The target was the (S)-ureidoglycine aminohydrolase cupin domain-containing protein from Mycobacteriales.

Target sequence: MIKRYDPLTVELTESEKPGNPPARSAVLYTADGQKHGVWEAEPGVHNGYQGQETVVILQGRATVTVESGQTVEVGQGDLFICQPGEKMTWTVHEKIRKVFVINQ

Starting minibinder sequence: GDFADLFSDPADRRYYRAAVRVMRRVLRRHGLDPERAEDYLDPVGLGAPSSFPGIPRRVLREHRAALRPAVARYEAALAR

In silico complex, binder last:
């Protein structure tokens, strides 16, 4: 069975980490240690968890820093992959909307 | 698997585990399977409830409300 979503319009709910700026998300798939979904984050600094994550940026701009020291500028149309064990900090400049896949 | 292991910071792990415990309780109260608690949580937000297809909105609302004491403890830990 195929489930089809429009990642730009799918309903999101509040999911901000306490202490971070507002964020919303939808988890659309959960199985076998994976979660797939959409995340939307208001400007400011968002800290997260450490783990593998594959991202496609649909809207917005951010600077992503990993604990190992790498810094990457990301924006609309970018696909990027965070390796297992890295913890990302997102400095959001323009409200981000992303598709994500995370793995344990 | 247990998504709590994705958090190296002990405060983050404690908060995530609290979010899971509260979700189990809320699910049980509504006659839903408490073992699905992590299915309805977004680890990116440290286990904040998310819009997962099929979960009643009242469960999400109750979880958010019931989690407020854990949020306060976590915010106090961040201020130290």
């Amino acid at each position: 069975m195929i489930k089809r979503y429009d990642p730009l319009t799918v309903e999101l709910t509040e999911s901000e980490k306490p202490g971070n700026p507002p964020a919303r998300s939808a988890v659309l798939y959960t199985a076998d240690g994976q979660k797939h979904g959409v995340w939307e984050a208001e400007p400011g600094v968002h800290n997260g968890y450490q783990g593998q994550e594959t991202v496609v940026i649909l809207q917005g701009r951010a600077t992503v820093t990993v604990e190992s020291g790498q810094t990457v500028e990301v924006g609309q149309g970018d696909l990027f992959i965070c390796q297992p064990g890295e913890k990302m900090t997102w400095t959001v400049h323009e409200k981000i909307r992303k598709v994500f896949v995370i793995n344990q | 698997g247990d998504f709590a292991d994705l958090f190296s910071d002990p405060a983050d792990r404690r908060y995530y585990r609290a979010a899971v415990r509260v979700m189990r309780r809320v699910l049980r109260r509504h006659g839903l399977d408490p073992e699905r608690a992590e299915d309805y949580l977004d680890p990116v937000g440290l286990g904040a409830p998310s819009s997962f297809p099929g979960i009643p909105r009242r469960v999400l609302r109750e979880h958010r409300a019931a989690l407020r004491p854990a949020v306060a403890r976590y915010e106090a830990a961040l201020a130290r």

All structures, and all judgments of whether binding rose, fell or held, were computed rather than measured.

Round 1 tested S51D. The binder's loop residue Ser51 lay against target Thr13 and hydrogen-bonded to it through the backbone. Carrying S51D, the binder was predicted to underperform the starting design, which was retained. No reliable bound structure emerged. A charged carboxylate may have been hard to accommodate where a small, neutral serine had fitted.

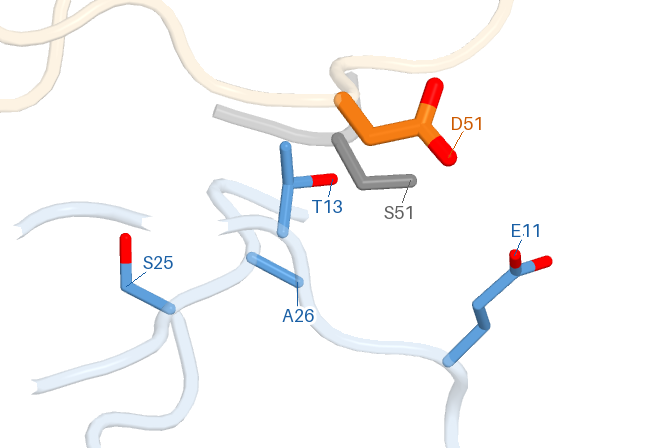
S51D near target Glu11, Thr13, Ser25 and Ala26, with the old side chain in gray, the new one in orange and target residues in blue. Here and below, any dashes link polar atoms that lie close in one sampled model; some don't hold up in repeat predictions, and the text doesn't count them.

Round 2 combined two loop mutations, E38D+F52Y. Glu38 made a backbone hydrogen bond to target Lys35, and Phe52 rested on target Val27 and Tyr29. In this variant the predicted interaction was strengthened, and both mutations were carried forward. Asp38 kept the backbone bond, while Tyr52 extended its contact to target Leu28 and Thr30. Nearby, the binder's Ser50 gained a hydrogen bond to the backbone of target Val27. Broader coverage of this strand plausibly helped, although neither mutation was tested alone.

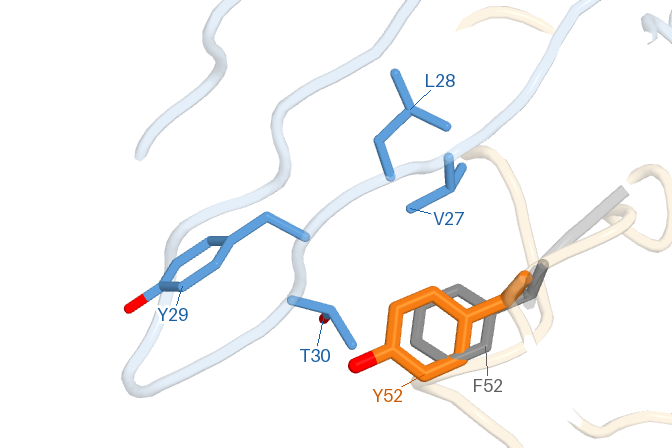
F52Y beside target Val27, Leu28, Tyr29 and Thr30.

Round 3 introduced V44S+E75R. Loop residue Val44 contacted target Trp39, Phe100 and Ile102, and Glu75, in the second helix, grazed target Pro18. Following these mutations, the target was expected to be bound better, and the variant became the best design so far. Ser44 traded some nonpolar contact for a hydrogen bond to Trp39, whose indole NH is a natural partner for a hydroxyl. Arg75 settled against Pro18. Either change could have outweighed the loss of a salt bridge between binder Asp12 and target Lys17.

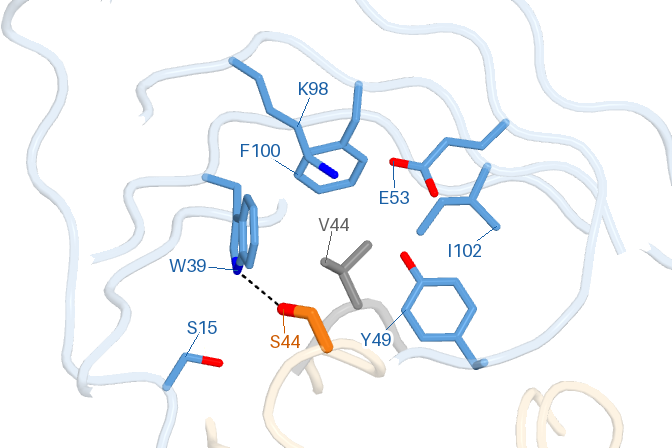
V44S among target residues including Trp39, Phe100 and Ile102.

Round 4 tested P49L. Pro49, in the binder's long central loop, made a backbone hydrogen bond to target Thr13. The mutation strongly disfavored predicted binding and was dropped. The complex could not be modelled with confidence. Leucine offers the same backbone carbonyl, so the likelier cost was losing the proline ring, which restricts the backbone and may have held the loop in shape.

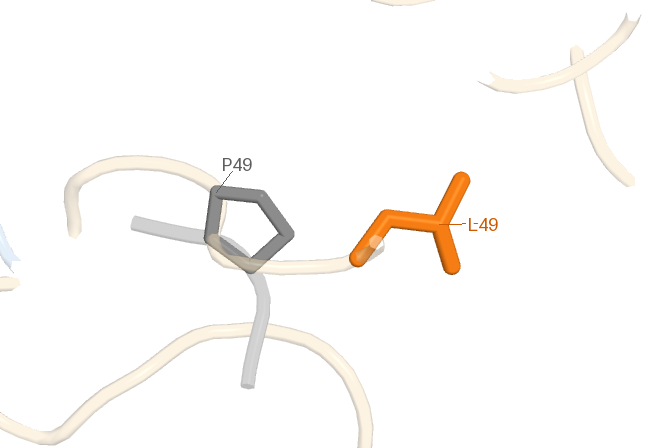
P49L, with no target residue close enough to be drawn.

Round 5 examined L6F+P49L. Leu6, in the N-terminal loop, touched target Tyr49, Ile102 and Gln104 and shared a backbone hydrogen bond with target Gln50, while Pro49 bonded to target Thr13. This binder was predicted to underperform the best design so far and was set aside. Phe6 lay against target Gln50, Gly51 and Ile102 without the backbone bond. Leu49 only brushed the target, and the central loop lost hydrogen bonds to target Ser15 and Val27. That fitted the idea of a loosened loop, though the contacts did not clearly explain why the penalty was smaller than for P49L alone.

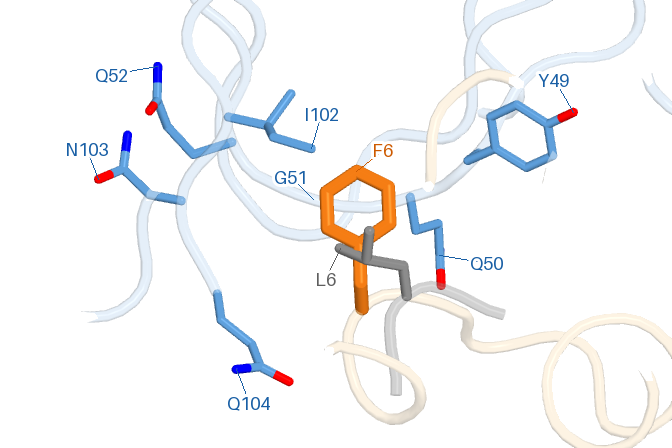
L6F near target Tyr49, Gln50, Gly51, Ile102 and Gln104.

Round 6 paired L6F+F7Y. Leu6 held its backbone bond to target Gln50, and both it and its loop neighbor Phe7 leaned on target Tyr49. In this variant the modelled interaction was weakened, so neither mutation was kept. Phe6 again lacked the backbone bond, and Tyr7 merely skimmed target Gly48 and Gln50. Neither residue now rested on Tyr49, a loss of nonpolar contact that may have mattered.

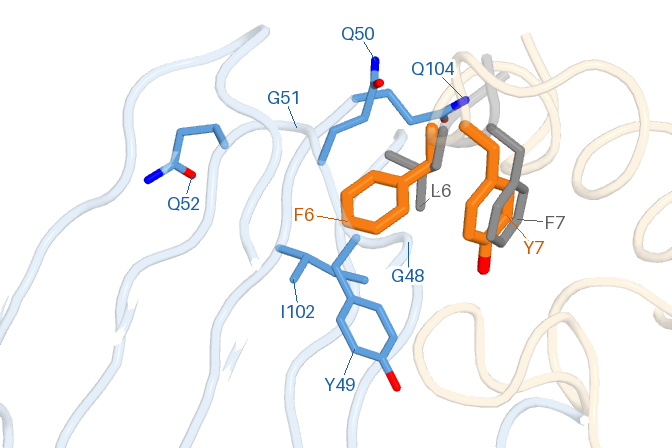
L6F and F7Y beside target Gly48, Tyr49, Gln50 and Ile102.

Round 7 tested L6F+L46G+P49L. Leu6 sat by target Tyr49 and Gln50, Leu46 in the central loop lay along target Lys17, and Pro49 bonded to target Thr13. After these mutations, the target was expected to be bound far worse, and the variant was discarded. It had no trustworthy bound structure. P49L was a suspect, having been costly alone, and a new glycine could have made the same loop more flexible still.

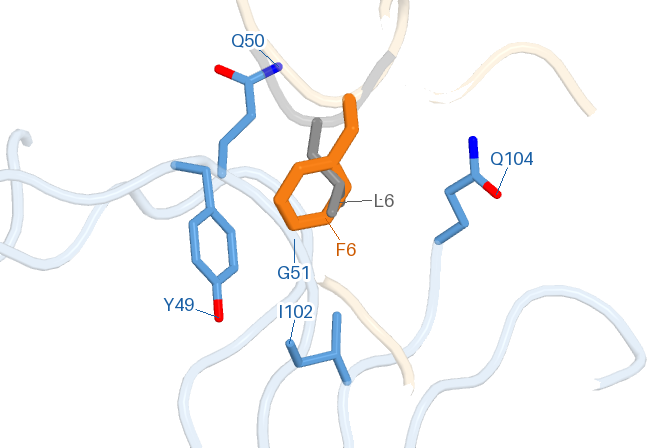
L6F near target Tyr49, Gln50 and Ile102, with the variant laid onto the earlier design's pose.

Round 8 tried L6F+A19G+L46G. Leu6 and Leu46 had the same contacts as before, and Ala19, in the first helix, had no lasting contact with the target. Together the mutations favored predicted binding, and all three entered the best design so far. Phe6 spread across target Gln50, Gly51 and Ile102 through Gln104, while Gly46 nearly let go of target Lys17 and Gly19 remained out of contact. Binder Asp38 gained a salt bridge to target Lys35, and binder Phe3 and Pro43 reached target Ile102. The benefit may have come from this resettling, but could not be assigned to any one mutation.

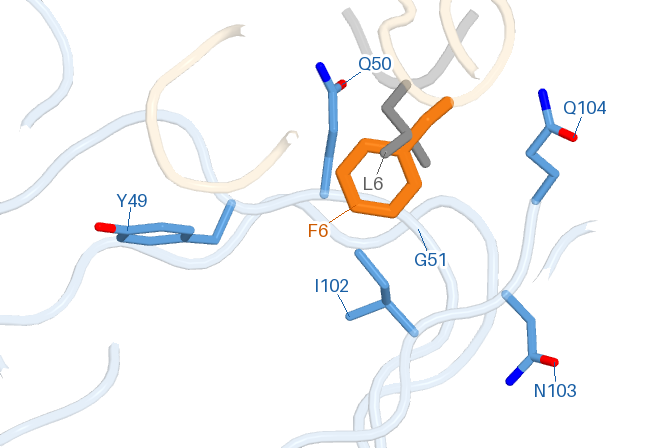
L6F beside target Gln50, Gly51, Ile102, Asn103 and Gln104.

Round 9 tested Y15L. Tyr15, in the first helix, rested on target Pro18. With Y15L, the binder was predicted to fall far short of the best design so far, and tyrosine stayed. No dependable complex was obtained. Aromatic faces stack well against proline rings, and a branched leucine probably could not replace that flat surface.

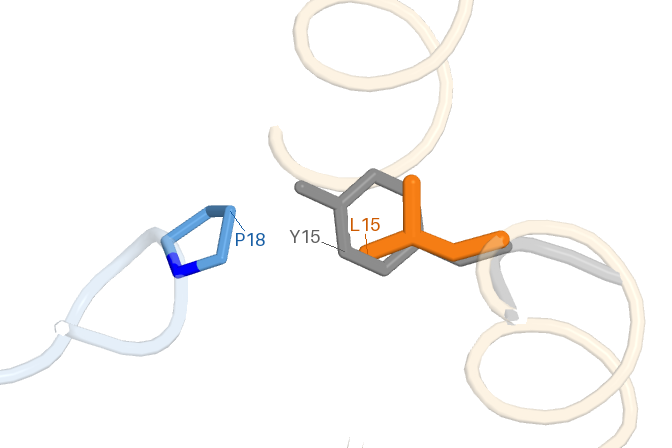
Y15L near target Pro18, with the variant laid onto the earlier design's pose.

Round 10 combined F7Y+P49L. At this stage Phe7 only grazed target Gln50, and Pro49 lightly touched target Thr13 and Glu14. In this variant the computed interaction was greatly weakened, and it was not kept. Tyr7 made only glancing contact, Leu49 moved against target Val27, and binder Ser50 lost its hydrogen bond to the backbone of target Ser25. That so light a contact might matter again suggested a shaping role for the proline, although F7Y could have contributed.

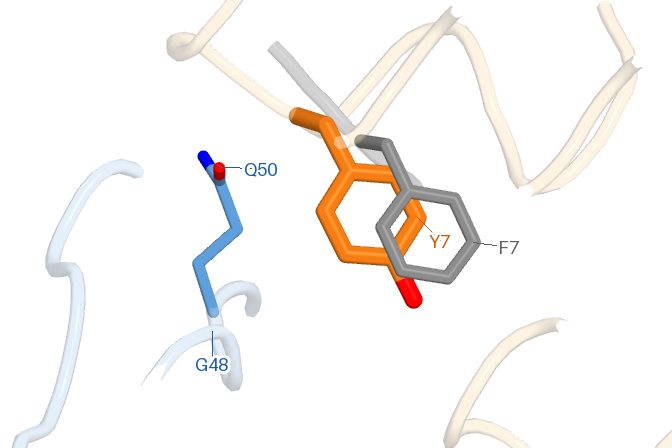
F7Y near target Gly48 and Gln50.

Round 11 introduced G1R+P49L. The N-terminal Gly1 had no steady partner, and Pro49 skimmed target Thr13 and Glu14. Following these mutations, the target was expected to be bound much worse, so both were dropped. Neither new residue held a contact, and the binder shifted, losing the contacts of its Phe3 with target Gln34 and its Phe6 with target Gly51 and Ile102. The arginine apparently offered nothing to offset the missing proline.

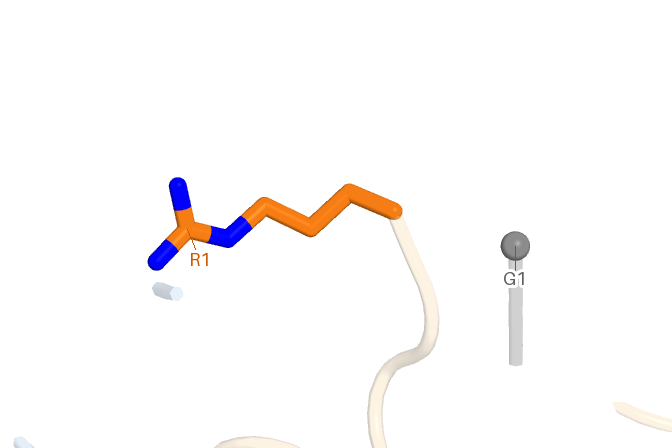
G1R, with the old binder laid onto the new pose and no target residue close enough to be drawn.

Round 12 tested F7Y+M23A+H63M. Phe7 brushed target Gln50, while Met23 in the first helix and His63 in the second made no regular contact with the target. The combination strongly disfavored predicted binding and was set aside. No credible bound structure was found, so contacts could not explain the result. The helix mutations may have disturbed the binder's own fold, but their effects could not be separated from that of F7Y.

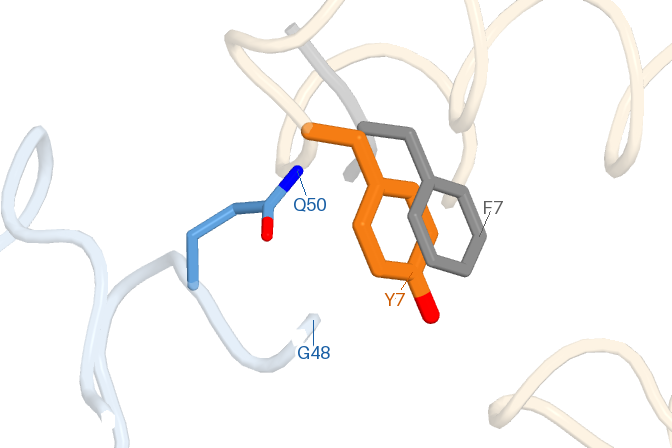
F7Y with target Gly48 and Gln50.

Round 13 examined G1R+F7Y+P49L. Gly1 was free of the target, Phe7 was just touching target Gln50, and Pro49 lay at the edge of target Thr13 and Glu14. This binder was predicted to underperform by a wide margin, leaving the round 8 design in place. Arg1 only grazed target Asp32, Tyr7 gained nothing, and Leu49 lost contact. The binder shifted, and its Asp38 lost the salt bridge to target Lys35. The result resembled round 11, consistent with a shared cost from P49L.

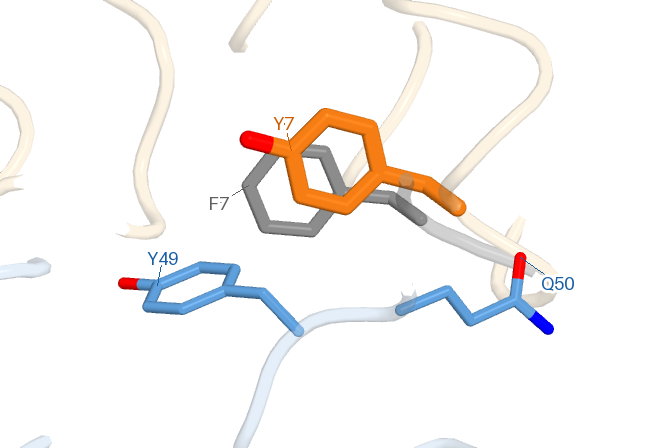
F7Y near target Tyr49 and Gln50, with the old binder laid onto the new pose.

Round 14 tested the reversion F6L. Phe6 covered target Gln50, Gly51 and Ile102 through Gln104. In the F6L variant the predicted interaction was strengthened, making it the best design so far. Leu6 recovered both the contact with target Tyr49 and the backbone hydrogen bond with Gln50. The smaller side chain probably let the two backbones meet. This single mutation also suggested that round 8 had improved in spite of L6F.

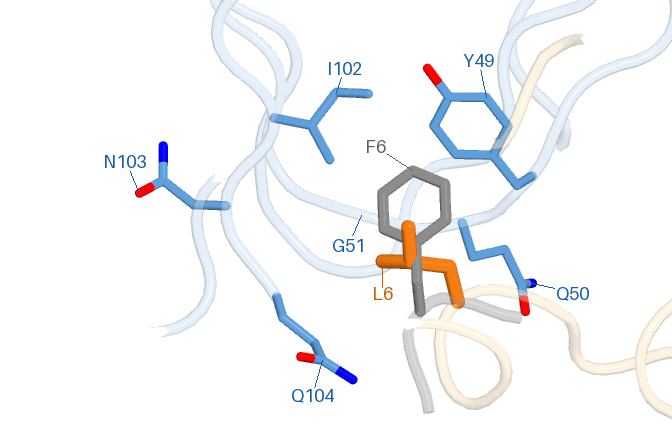
F6L among target Tyr49, Gln50, Gly51, Ile102 and Gln104.

Round 15 combined L6S+D38E+S44V. Leu6 engaged target Tyr49, Gln50 and Gln104, Asp38 formed a backbone bond and a salt bridge with target Lys35, and Ser44 hydrogen-bonded to target Trp39. After these mutations, the target was expected to be bound far worse, and none was retained. Ser6 kept only Gln104, Glu38 lost the salt bridge, and Val44 touched Trp39 without a hydrogen bond. Each loss was a plausible cause. Serine seemed too small to cover Tyr49, and valine had no hydroxyl to offer.

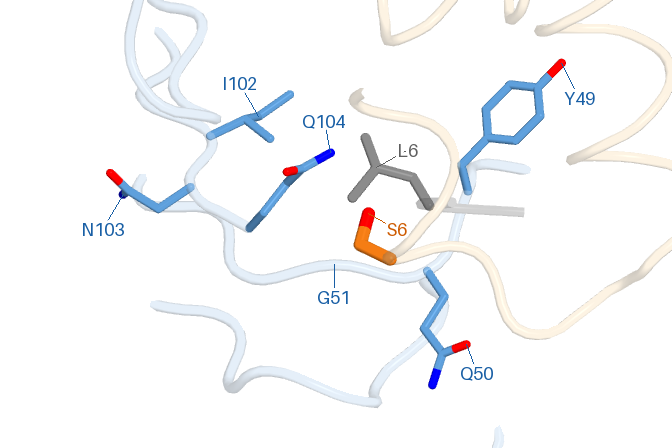
L6S near target Tyr49, Gln50 and Gln104.

Round 16 introduced D2Y+S50P, both in loops. Asp2 made a backbone hydrogen bond to target Gln104, and Ser50 hydrogen-bonded to target Ser25 and to the backbone of both Ser25 and Ala26. The pair strongly disfavored predicted binding and was discarded. No reliable complex could be modelled. Proline has neither a hydroxyl nor a backbone NH, so it probably could not sustain the bonds of Ser50, though D2Y may have shared the blame.

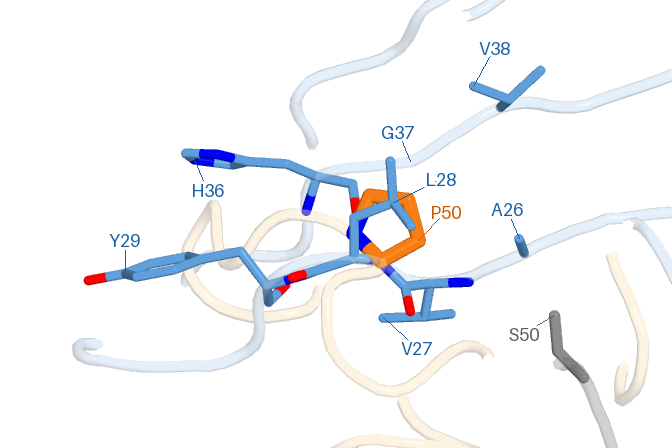
S50P near target Ala26, Val27, Leu28 and Tyr29, with the variant laid onto the earlier design's pose.

Round 17 tested F3L+S8G in the N-terminal loop. Phe3 lay across target Gly33, Gln34, Lys35 and Gln104, and Ser8 hydrogen-bonded to target Gln50. Carrying these mutations, the binder was predicted to do much worse than the best design so far, which was retained. Leu3 scarcely reached Gln104, Gly8 lost the hydrogen bond, and the central loop gave up contacts with target Ser15 and Ile102. Removing both a broad ring and a hydroxyl likely loosened the N-terminal loop's hold.

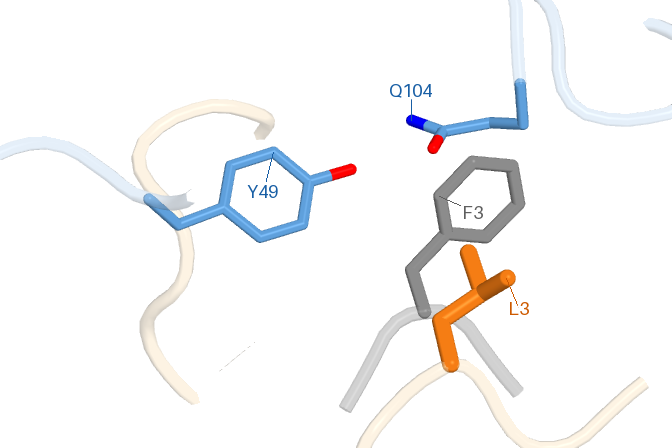
F3L near target Tyr49 and Gln104, with the old binder laid onto the new pose.

Round 18 paired F7L+G45N. Phe7 now rested on target Tyr49, and Gly45 in the central loop passed lightly over target Ser15, Glu16 and Lys17. In this variant the computed interaction was greatly weakened, and both mutations were dropped. No convincing bound structure emerged. Leucine may have been a poorer partner for the tyrosine ring, or asparagine may have crowded a place that suited glycine.

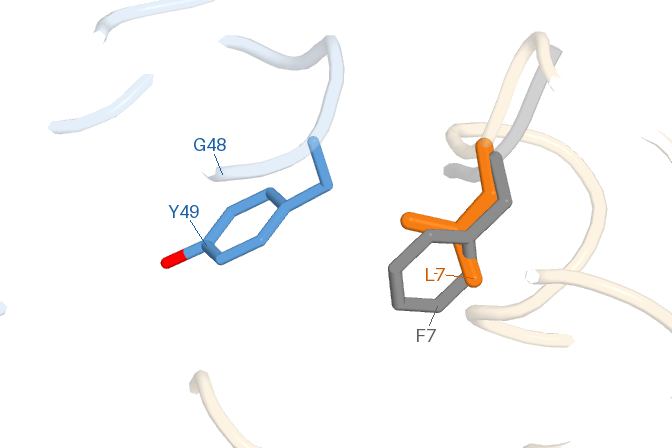
F7L near target Gly48 and Tyr49, with the variant laid onto the earlier design's pose.

The best design overall came from round 14 and carried A19G+E38D+V44S+L46G+F52Y+E75R. It was predicted to bind far better than the starting design, with a confidently modelled interface.

Final sequence: GDFADLFSDPADRRYYRAGVRVMRRVLRRHGLDPERADDYLDPSGGGAPSSYPGIPRRVLREHRAALRPAVARYRAALAR

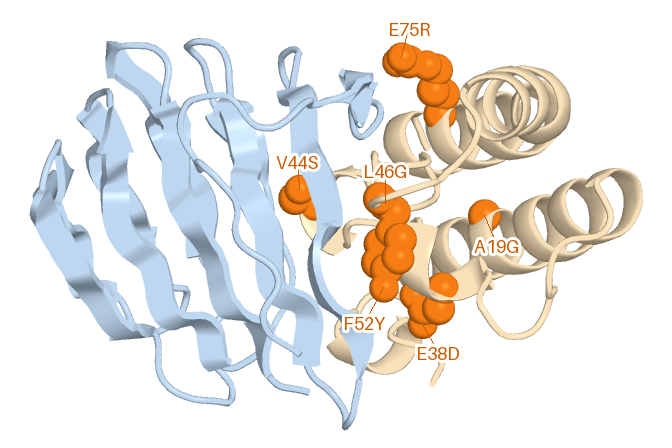
The final complex, with the target in pale blue, the binder in pale orange and the side chains that differ from the start as orange spheres.

The predictions favored a binder that gripped this target mainly through two loops, supported by its helices. The clearest preferences, each tested singly, were leucine over phenylalanine at position 6 beside target Tyr49 and Gln50, tyrosine over leucine at 15 against target Pro18, proline over leucine at 49, and serine over aspartate at 51 beside target Thr13.

The other preferences rested on combined mutations and were less certain. They included phenylalanine at 3 across target Gly33 to Lys35, phenylalanine at 7 against target Tyr49, and tyrosine at 52 on target Val27. Serines at 8, 44 and 50 supplied hydrogen bonds to target Gln50, Trp39 and the Ser25 strand, respectively. Aspartate at 38 paired with target Lys35, and arginine at 75 joined the contact with target Pro18. Glycine was tolerated at 19 and 46. Beyond the singly tested losses, the predictions argued against variants with tyrosine at 7, asparagine at 45 or proline at 50, and against trading these aromatic rings and hydroxyls for side chains unable to make the same contacts.